Reading the interface of a minibinder against an ABC transporter

Target, an ABC transporter from Enterobacterales (possibly a single domain): MTCVMVTHDQEEAMTMAGRIAIMNRGKFVQIGEPEEIYEHPTTRHSAEFIGSVNVFEGLVKERLEDGLVLSSPGLMHPLKVDPDASVVDNVPVWVALRPEKIMLCDEPPADGYNFAVGEVIHIAYLGDLSIYHVRLQSGQMLSAQLQNEHRHRKGTPTWGDEVRLCWDADSCVVLTV

Starting binder, 63 residues: LKRNKDFLAIPINNPEKFDEAWKKQLREAAKEGGLAEQLKELTATPEEVKAFEEFLKELAKEQ

Structure prediction before any mutation:
Amino acid sequence: MTCVMVTHDQEEAMTMAGRIAIMNRGKFVQIGEPEEIYEHPTTRHSAEFIGSVNVFEGLVKERLEDGLVLSSPGLMHPLKVDPDASVVDNVPVWVALRPEKIMLCDEPPADGYNFAVGEVIHIAYLGDLSIYHVRLQSGQMLSAQLQNEHRHRKGTPTWGDEVRLCWDADSCVVLTV
Amino acid sequence: LKRNKDFLAIPINNPEKFDEAWKKQLREAAKEGGLAEQLKELTATPEEVKAFEEFLKELAKEQ
Repeated sequence: MTCVMVTHDQEEAMTMAGRIAIMNRGKFVQIGEPEEIYEHPTTRHSAEFIGSVNVFEGLVKERLEDGLVLSSPGLMHPLKVDPDASVVDNVPVWVALRPEKIMLCDEPPADGYNFAVGEVIHIAYLGDLSIYHVRLQSGQMLSAQLQNEHRHRKGTPTWGDEVRLCWDADSCVVLTV
Repeated sequence: LKRNKDFLAIPINNPEKFDEAWKKQLREAAKEGGLAEQLKELTATPEEVKAFEEFLKELAKEQ
């Protein structure tokens, strides 16, 4: 028998519920299992409501067989995301990218997609991981959740460092609303 | 520890103990109607729709 649970504790909802229903301004916007809600939000509200997320405004500029190429005022380099036939060329969209999907990279990706360079403004140390707040060249902030591997490891970014952050195309979620 | 009970969770954005503003908004939206239809359009099961309707009835009693 299905029971409704109302909670202000996201961790409780994500770990205890069979399904989650997201509401926005008195309307339901998405229902699904916890993984579906987190990994496949259908609106910006859903993406921003559960967990932390980076959001880029974007325009589709090119369609490839294996992806869409978008420009964003927040990024100096193009985004490449998975194919999505529902997205219309040159119509504004948003791209959601979770902090834990972002990596440090020593070299720019060979294809030239899905990376950004910025300055570390703040680091939130959480023990086994840290949240890096990076100011991009555009001025847009980007949060990246990185594992703390070895204490005092050489090359670990610190406050004020310039870093390159990279992500995969399938880590991006394109949203039209 | 994960429970295997069939819960439909409705997370709310107000982390304080005072969720009365959310309840008021929900009661007002319920007066306009259509919440159950929204759930059906979003692939809610009949059991989930029924559970939400019972939840609304209990919420109305709390006033």

The site is built mainly from target strands, including C3 to T7, R19 to M23 and K27 to I31, with adjoining loops and helical residues such as A13, M16 and F49. The binder meets it with one strand, three helices and their loops.

All structures and binding outcomes here are computed, not measured. Each step is compared with the baseline, the best design so far. Residues belong to the binder unless marked as the target's.

Step 1. Q: What is the expected outcome of N14→Q + Q38→Y? A: Probably much weaker binding. Loop residue N14 only grazes target H8, but Q38, in helix 2, rests against target K27 and F28 and hydrogen-bonds to the latter's backbone. Tyrosine may be too bulky to keep that arrangement, though the variant cannot be placed reliably. The starting design remains the baseline.

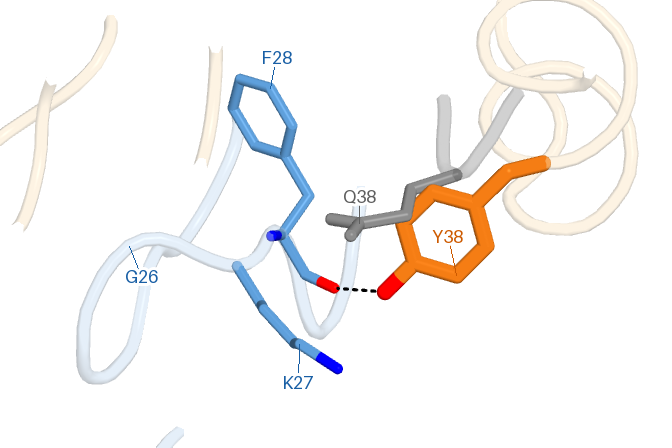
Q38→Y beside target G26, K27 and F28, with the old side chain gray, the new one orange and target residues blue. Throughout, dashed lines are the polar contacts of just the one model drawn; the text goes by what most predictions agree on, which may be fewer bonds.

Step 2. Q: Would the binder bind better or worse after K5→F + I10→R? A: Worse, by prediction. In the strand, I10 touches target V4, M23 and F28 and pairs with the backbone of target M5 and T7. Arginine loses all this, plausibly because charge suits the nonpolar patch poorly. The binder shifts, bringing loop residue F5 against target A21 and I31. Neither edit is kept.

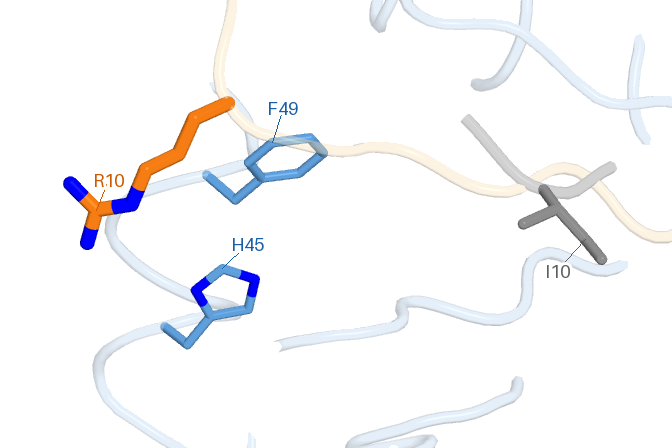
I10→R near target H45 and F49, with the old binder laid onto the new pose.

Step 3. Q: Could Q38→F + L42→K weaken the interaction? A: Yes, a severe weakening is predicted, with no dependable binding position. These helix 2 residues normally cover target K27 to Q30. Phenylalanine cannot make glutamine's side-chain hydrogen bond, and lysine brings charge to target F28 and V29. Either could be responsible, and both are dropped.

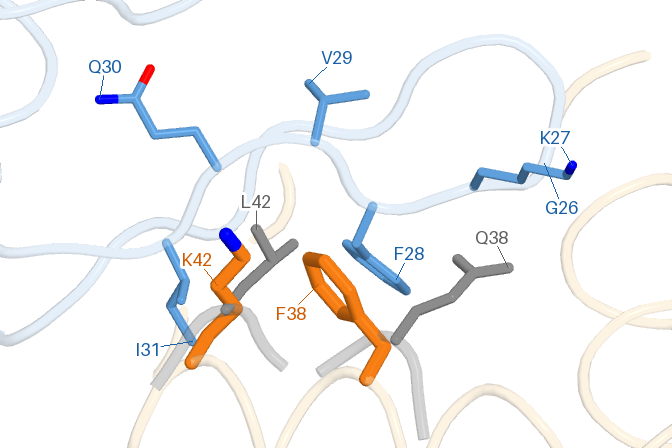
Q38→F + L42→K along target G26 to I31.

Step 4. Q: What happens to affinity with K5→Y + I12→Y + F52→G? A: Predicted affinity falls sharply, so the baseline stands. Loop residue K5 hardly meets the target, but I12, just past the strand, lies against target V6 and H8, and F52, in helix 3, against target F28. Tyrosine at 12 may crowd its site, while glycine removes a ring and tends to destabilize helices. The variant's own contacts are uncertain.

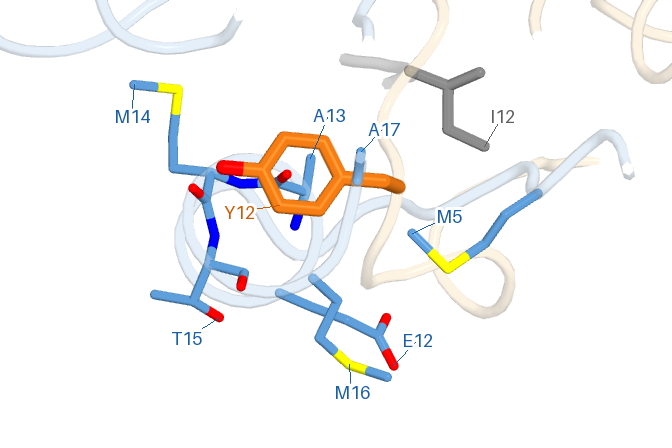
I12→Y with target M5 and E12 to A17, the variant laid onto the earlier design's pose.

Step 5. Q: Is binding diminished in the F7→N + A9→Y + A44→I variant? A: Yes, greatly in the prediction, which finds no trustworthy fit. Strand residues F7 and A9 pair with the target backbone, setting their side chains against target C3 and A17, and target A13, respectively. Asparagine may be too polar there, or tyrosine too large. Loop residue A44 has little contact to lose. All are discarded.

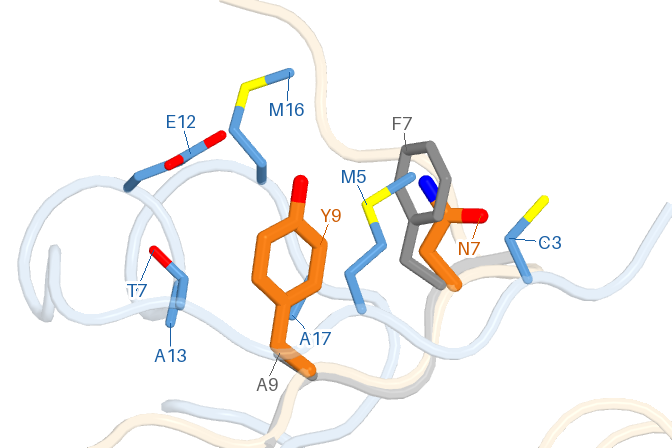
F7→N + A9→Y among target C3, M5, A13, M16 and A17.

Step 6. Q: Would Q38→E + A51→E + F52→L strengthen the grip? A: No, the predicted grip is far weaker, and the complex is poorly defined. Charged glutamate cannot donate the hydrogen bond that Q38 gives the backbone of target F28. In helix 3, the other edits add charge beside target T2 and shrink a side chain touching target F28. Their effects cannot be separated, and none is kept.

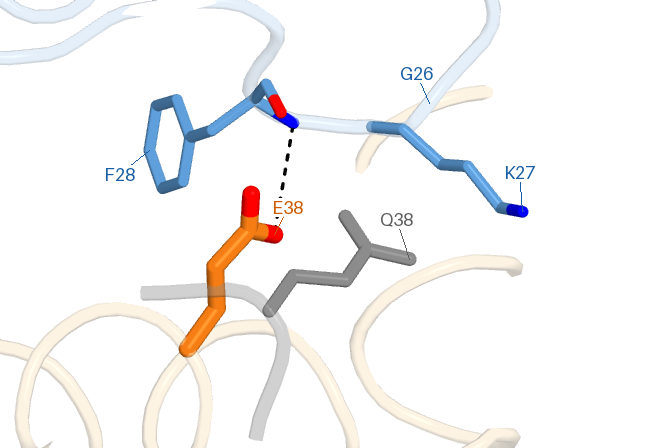
Q38→E beside target G26, K27 and F28.

Step 7. Q: What is the expected outcome of F7→M + K17→G? A: Probably much stronger binding. M7 keeps the strand's backbone bonds to target G18 and R19 and touches target M5 as well as target C3 and A17. I10 gains target V6 and P11 gains target A13, although L8 and I12 give up some contact. Flexible methionine may let the strand settle better, but G17, in a loop without steady target contact, could also contribute. Both edits enter the baseline.

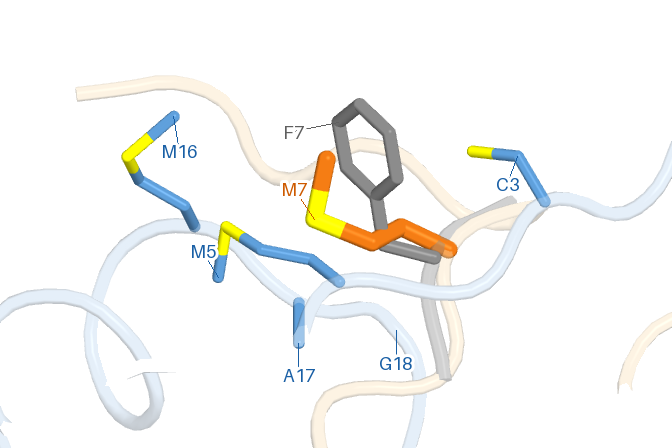
F7→M among target C3, M5, M16, A17 and G18.

Step 8. Q: Would binding be better or worse after P11→G + N13→R + A51→S? A: Neither; it is predicted to be similar. At the strand's end, G11 trades proline's contacts with target A13, I20 and F49 for backbone bonds to target A21 and M23. Loop residue R13 leaves target F49 for target H45 and the backbone of target E48, while S51 adds a hydrogen bond to target T2. Gains and losses seem to cancel, and the baseline stays.

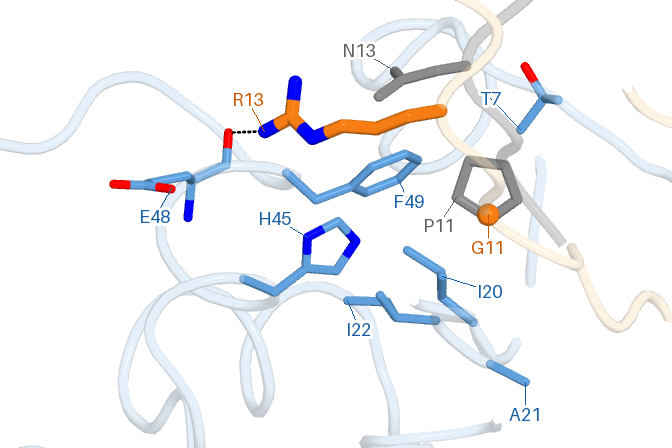
P11→G + N13→R near target I20, A21, H45, E48 and F49.

Step 9. Q: Could L1→R + I10→Q weaken the interaction? A: Yes, modelled binding is far weaker. The terminal residue leaves target T15, and position 10 loses both its backbone pairing and its hold on target V4, V6, M23 and F28. As in step 2, a polar replacement accompanies a shifted binder, suggesting that this position needs a hydrophobic side chain. Both edits are dropped.

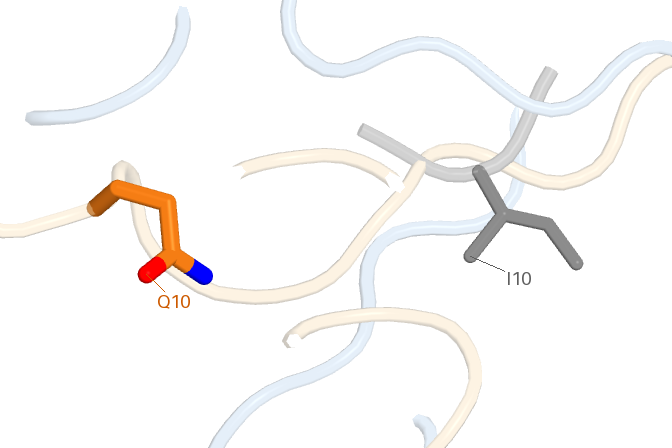
I10→Q, with the old binder laid onto the new pose and no target residue close enough to draw.

Step 10. Q: What happens to affinity with N4→L + L35→N? A: Computed affinity drops steeply. In the opening loop, L4 touches target M16 but loses asparagine's backbone bond to it. In helix 2, N35 bonds to the backbone of target G26 instead of covering target F28, perhaps a poor exchange for shielding an aromatic ring. The baseline is unchanged.

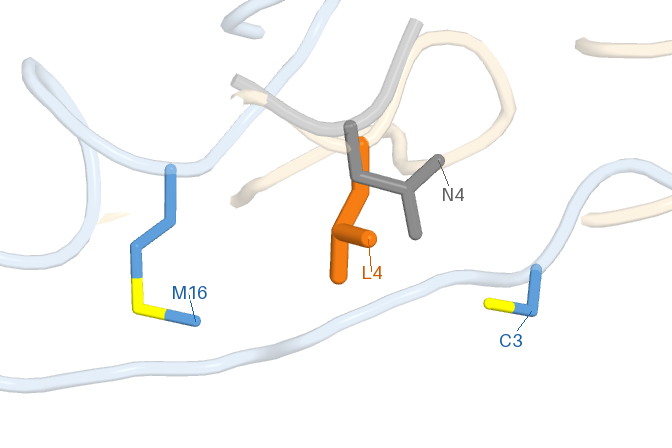
N4→L near target C3 and M16.

Step 11. Q: Is binding diminished in the F18→N + T43→G variant? A: No, it is predicted to improve. Both positions lie in loops. Neither residue at 18 contacts the target steadily, and G43 keeps threonine's backbone hydrogen bond to target R19. E48 newly touches target T2, but the contacts do little to explain the gain. Both edits join the baseline.

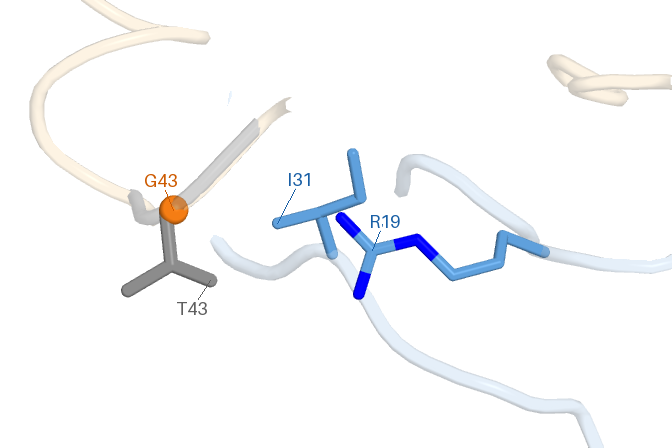
T43→G beside target R19 and I31.

Step 12. Q: Would M7→F + A51→E + F52→L strengthen the grip? A: No, the modelled grip weakens. Each edited position keeps its partners, yet I10 loses target V6 and P11 loses target A13. Those contacts arrive with methionine in step 7, which supports the idea that it seats the strand better, although the helix 3 edits may also matter. None is kept.

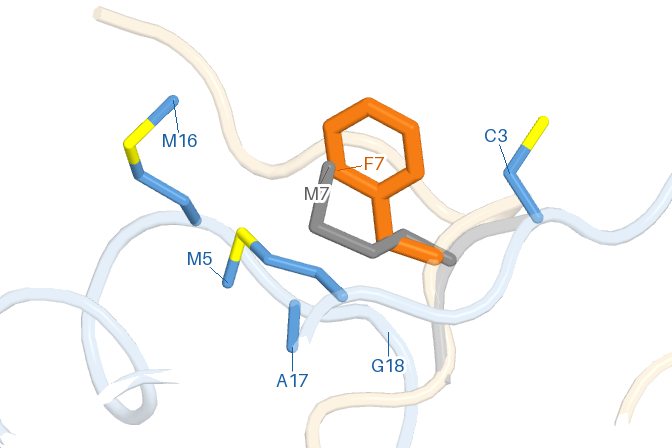
M7→F among target C3, M5, M16, A17 and G18.

Step 13. Q: What is the expected outcome of R3→K + N13→P + W22→A? A: Probably improved binding. In the opening loop, K3 keeps target M16 but gives up arginine's other contacts, including a salt bridge to target E35. P13 stays against target F49 and may stiffen its loop. In helix 1, A22 largely releases target V6, while G17 and D19 gain hydrogen bonds to target H8 and T7, respectively. Removing tryptophan's bulk may let them approach. All three edits enter the baseline.

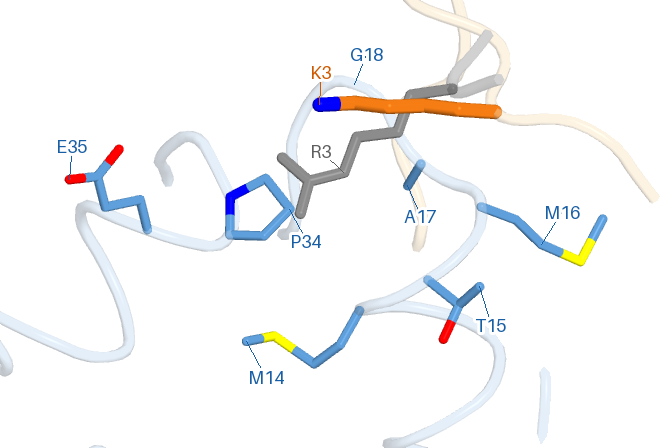
R3→K near target M14, M16, A17, P34 and E35.

Step 14. Q: Would binding be better or worse after K3→M + D19→T? A: Neither, according to the prediction. Methionine touches target M16 as lysine does. In helix 1, T19 keeps a hydrogen bond to target H8 but loses aspartate's hold on target T7, so neither charge appears essential. The baseline stays.

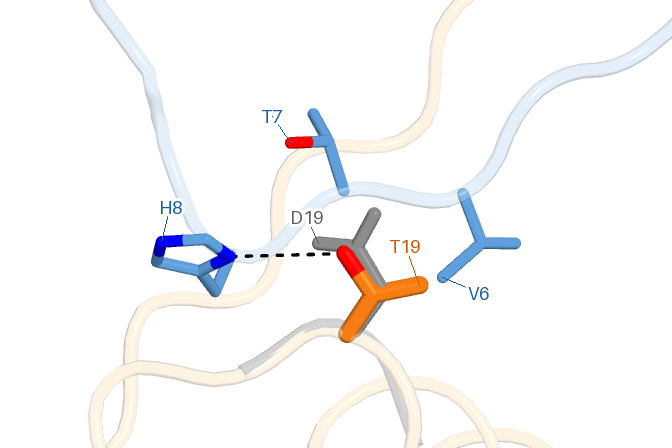
D19→T beside target V6, T7 and H8.

Step 15. Q: Could I12→T + L26→M + A44→L weaken the interaction? A: Yes, a large loss is predicted. T12 keeps the backbone bond to target T7, M26 in helix 1 reaches target V6 as well as target M23, and L44 settles against target I31. However, strand residue L8 loses target I20 and I31, so the new contacts may displace more useful ones. The edits are discarded.

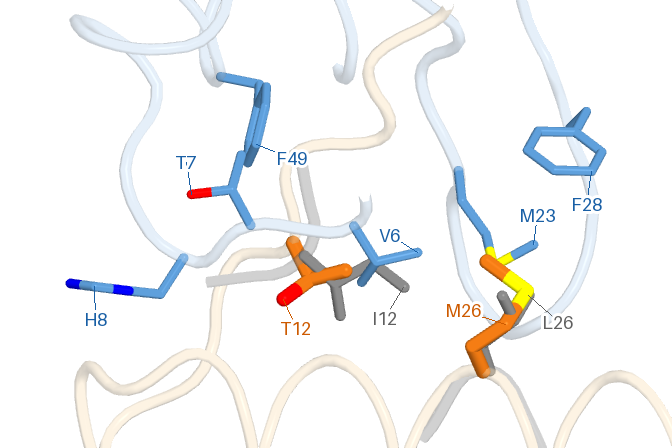
I12→T + L26→M near target V6, T7, H8 and M23.

Step 16. Q: What happens to affinity with A22→V + K23→M? A: Predicted affinity falls. In helix 1, M23 retains lysine's contact with target V6. V22 now presses against target T7 and H8, while D19 loses target T7. Valine may crowd this corner, since step 14 suggests that losing D19's contact need not be costly. The baseline stands.

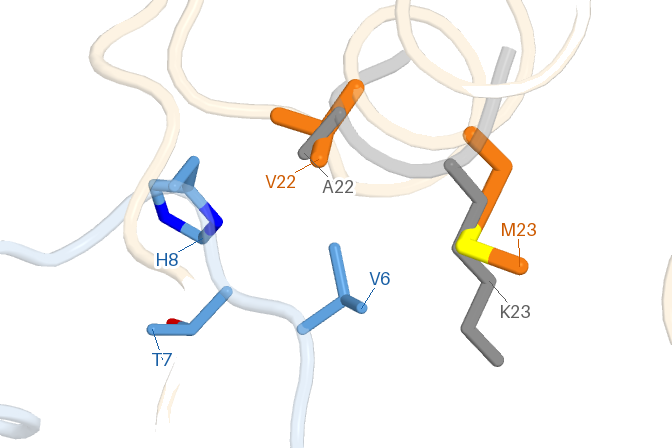
A22→V + K23→M beside target V6, T7 and H8.

Step 17. Q: Is binding diminished in the E47→Y + E48→Q + F55→V variant? A: No, computed binding is about the same. Along helix 3, position 47 still only brushes target T2, Q48 replaces a salt bridge to target R19 with a hydrogen bond, and V55 keeps target V4 but loses target V6. L26 picks up that contact, perhaps compensating. The edits are not carried forward.

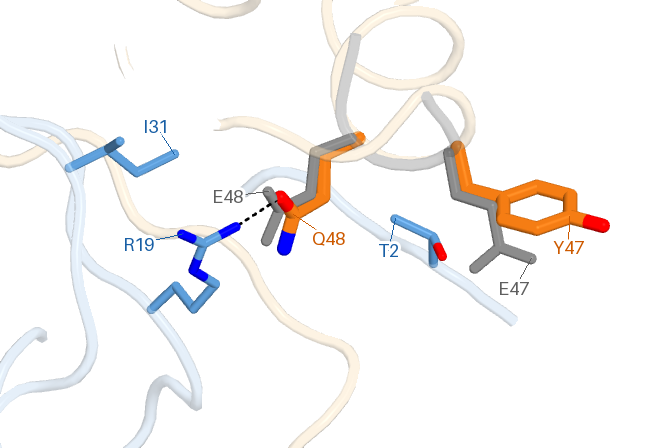
E47→Y + E48→Q near target T2, R19 and I31.

Step 18. Q: Would E47→T + F55→W strengthen the grip? A: No, predicted binding stays roughly where it is. T47 remains at the fringe near target T2, and W55 covers target V4 and V6 as phenylalanine does. The larger ring finds no new partner, and the baseline is retained.

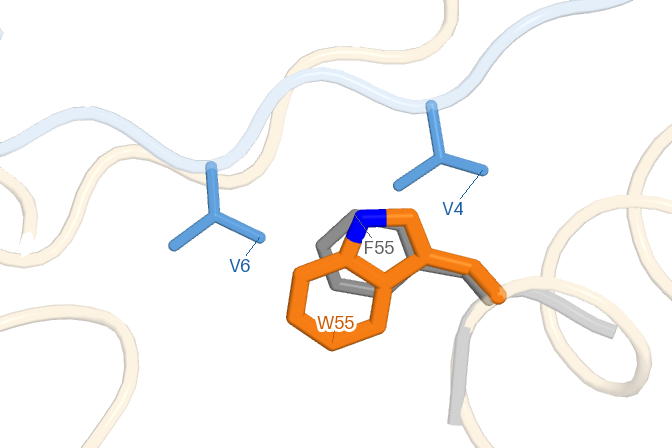
F55→W against target V4 and V6.

The best design comes from step 13 and is predicted to bind far better than the start. It carries R3→K + F7→M + N13→P + K17→G + F18→N + W22→A + T43→G.

Its sequence: LKKNKDMLAIPIPNPEGNDEAAKKQLREAAKEGGLAEQLKELGATPEEVKAFEEFLKELAKEQ

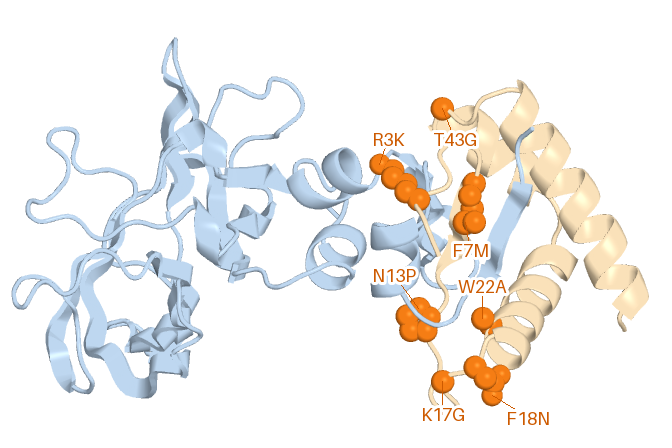
The final complex, with the target pale blue, the binder pale orange and side chains that differ from the start as orange spheres.

Because the edits come in groups, preferences at single positions are inferences. The predictions favor a binder whose residues 6 to 12 hydrogen-bond to the backbones of target C3 to T7 and target G18 to A21. That segment does best with flexible, nonpolar methionine at 7, small alanine at 9 and branched hydrophobic residues at 8, 10 and 12. Around target F28, they favor nonpolar L35, L39, L42 and F52, with Q38 donating a hydrogen bond to the target backbone. Alanine at 22, proline at 13 and glycine at 17 and 43 accompany predicted gains, while positions 3, 11, 19, 47, 48 and 55 accept some variety.

The predictions disfavor polar replacements at 10 or on the nonpolar face around target F28, replacement of Q38, and added bulk at 22 or anywhere it disturbs the strand's fit.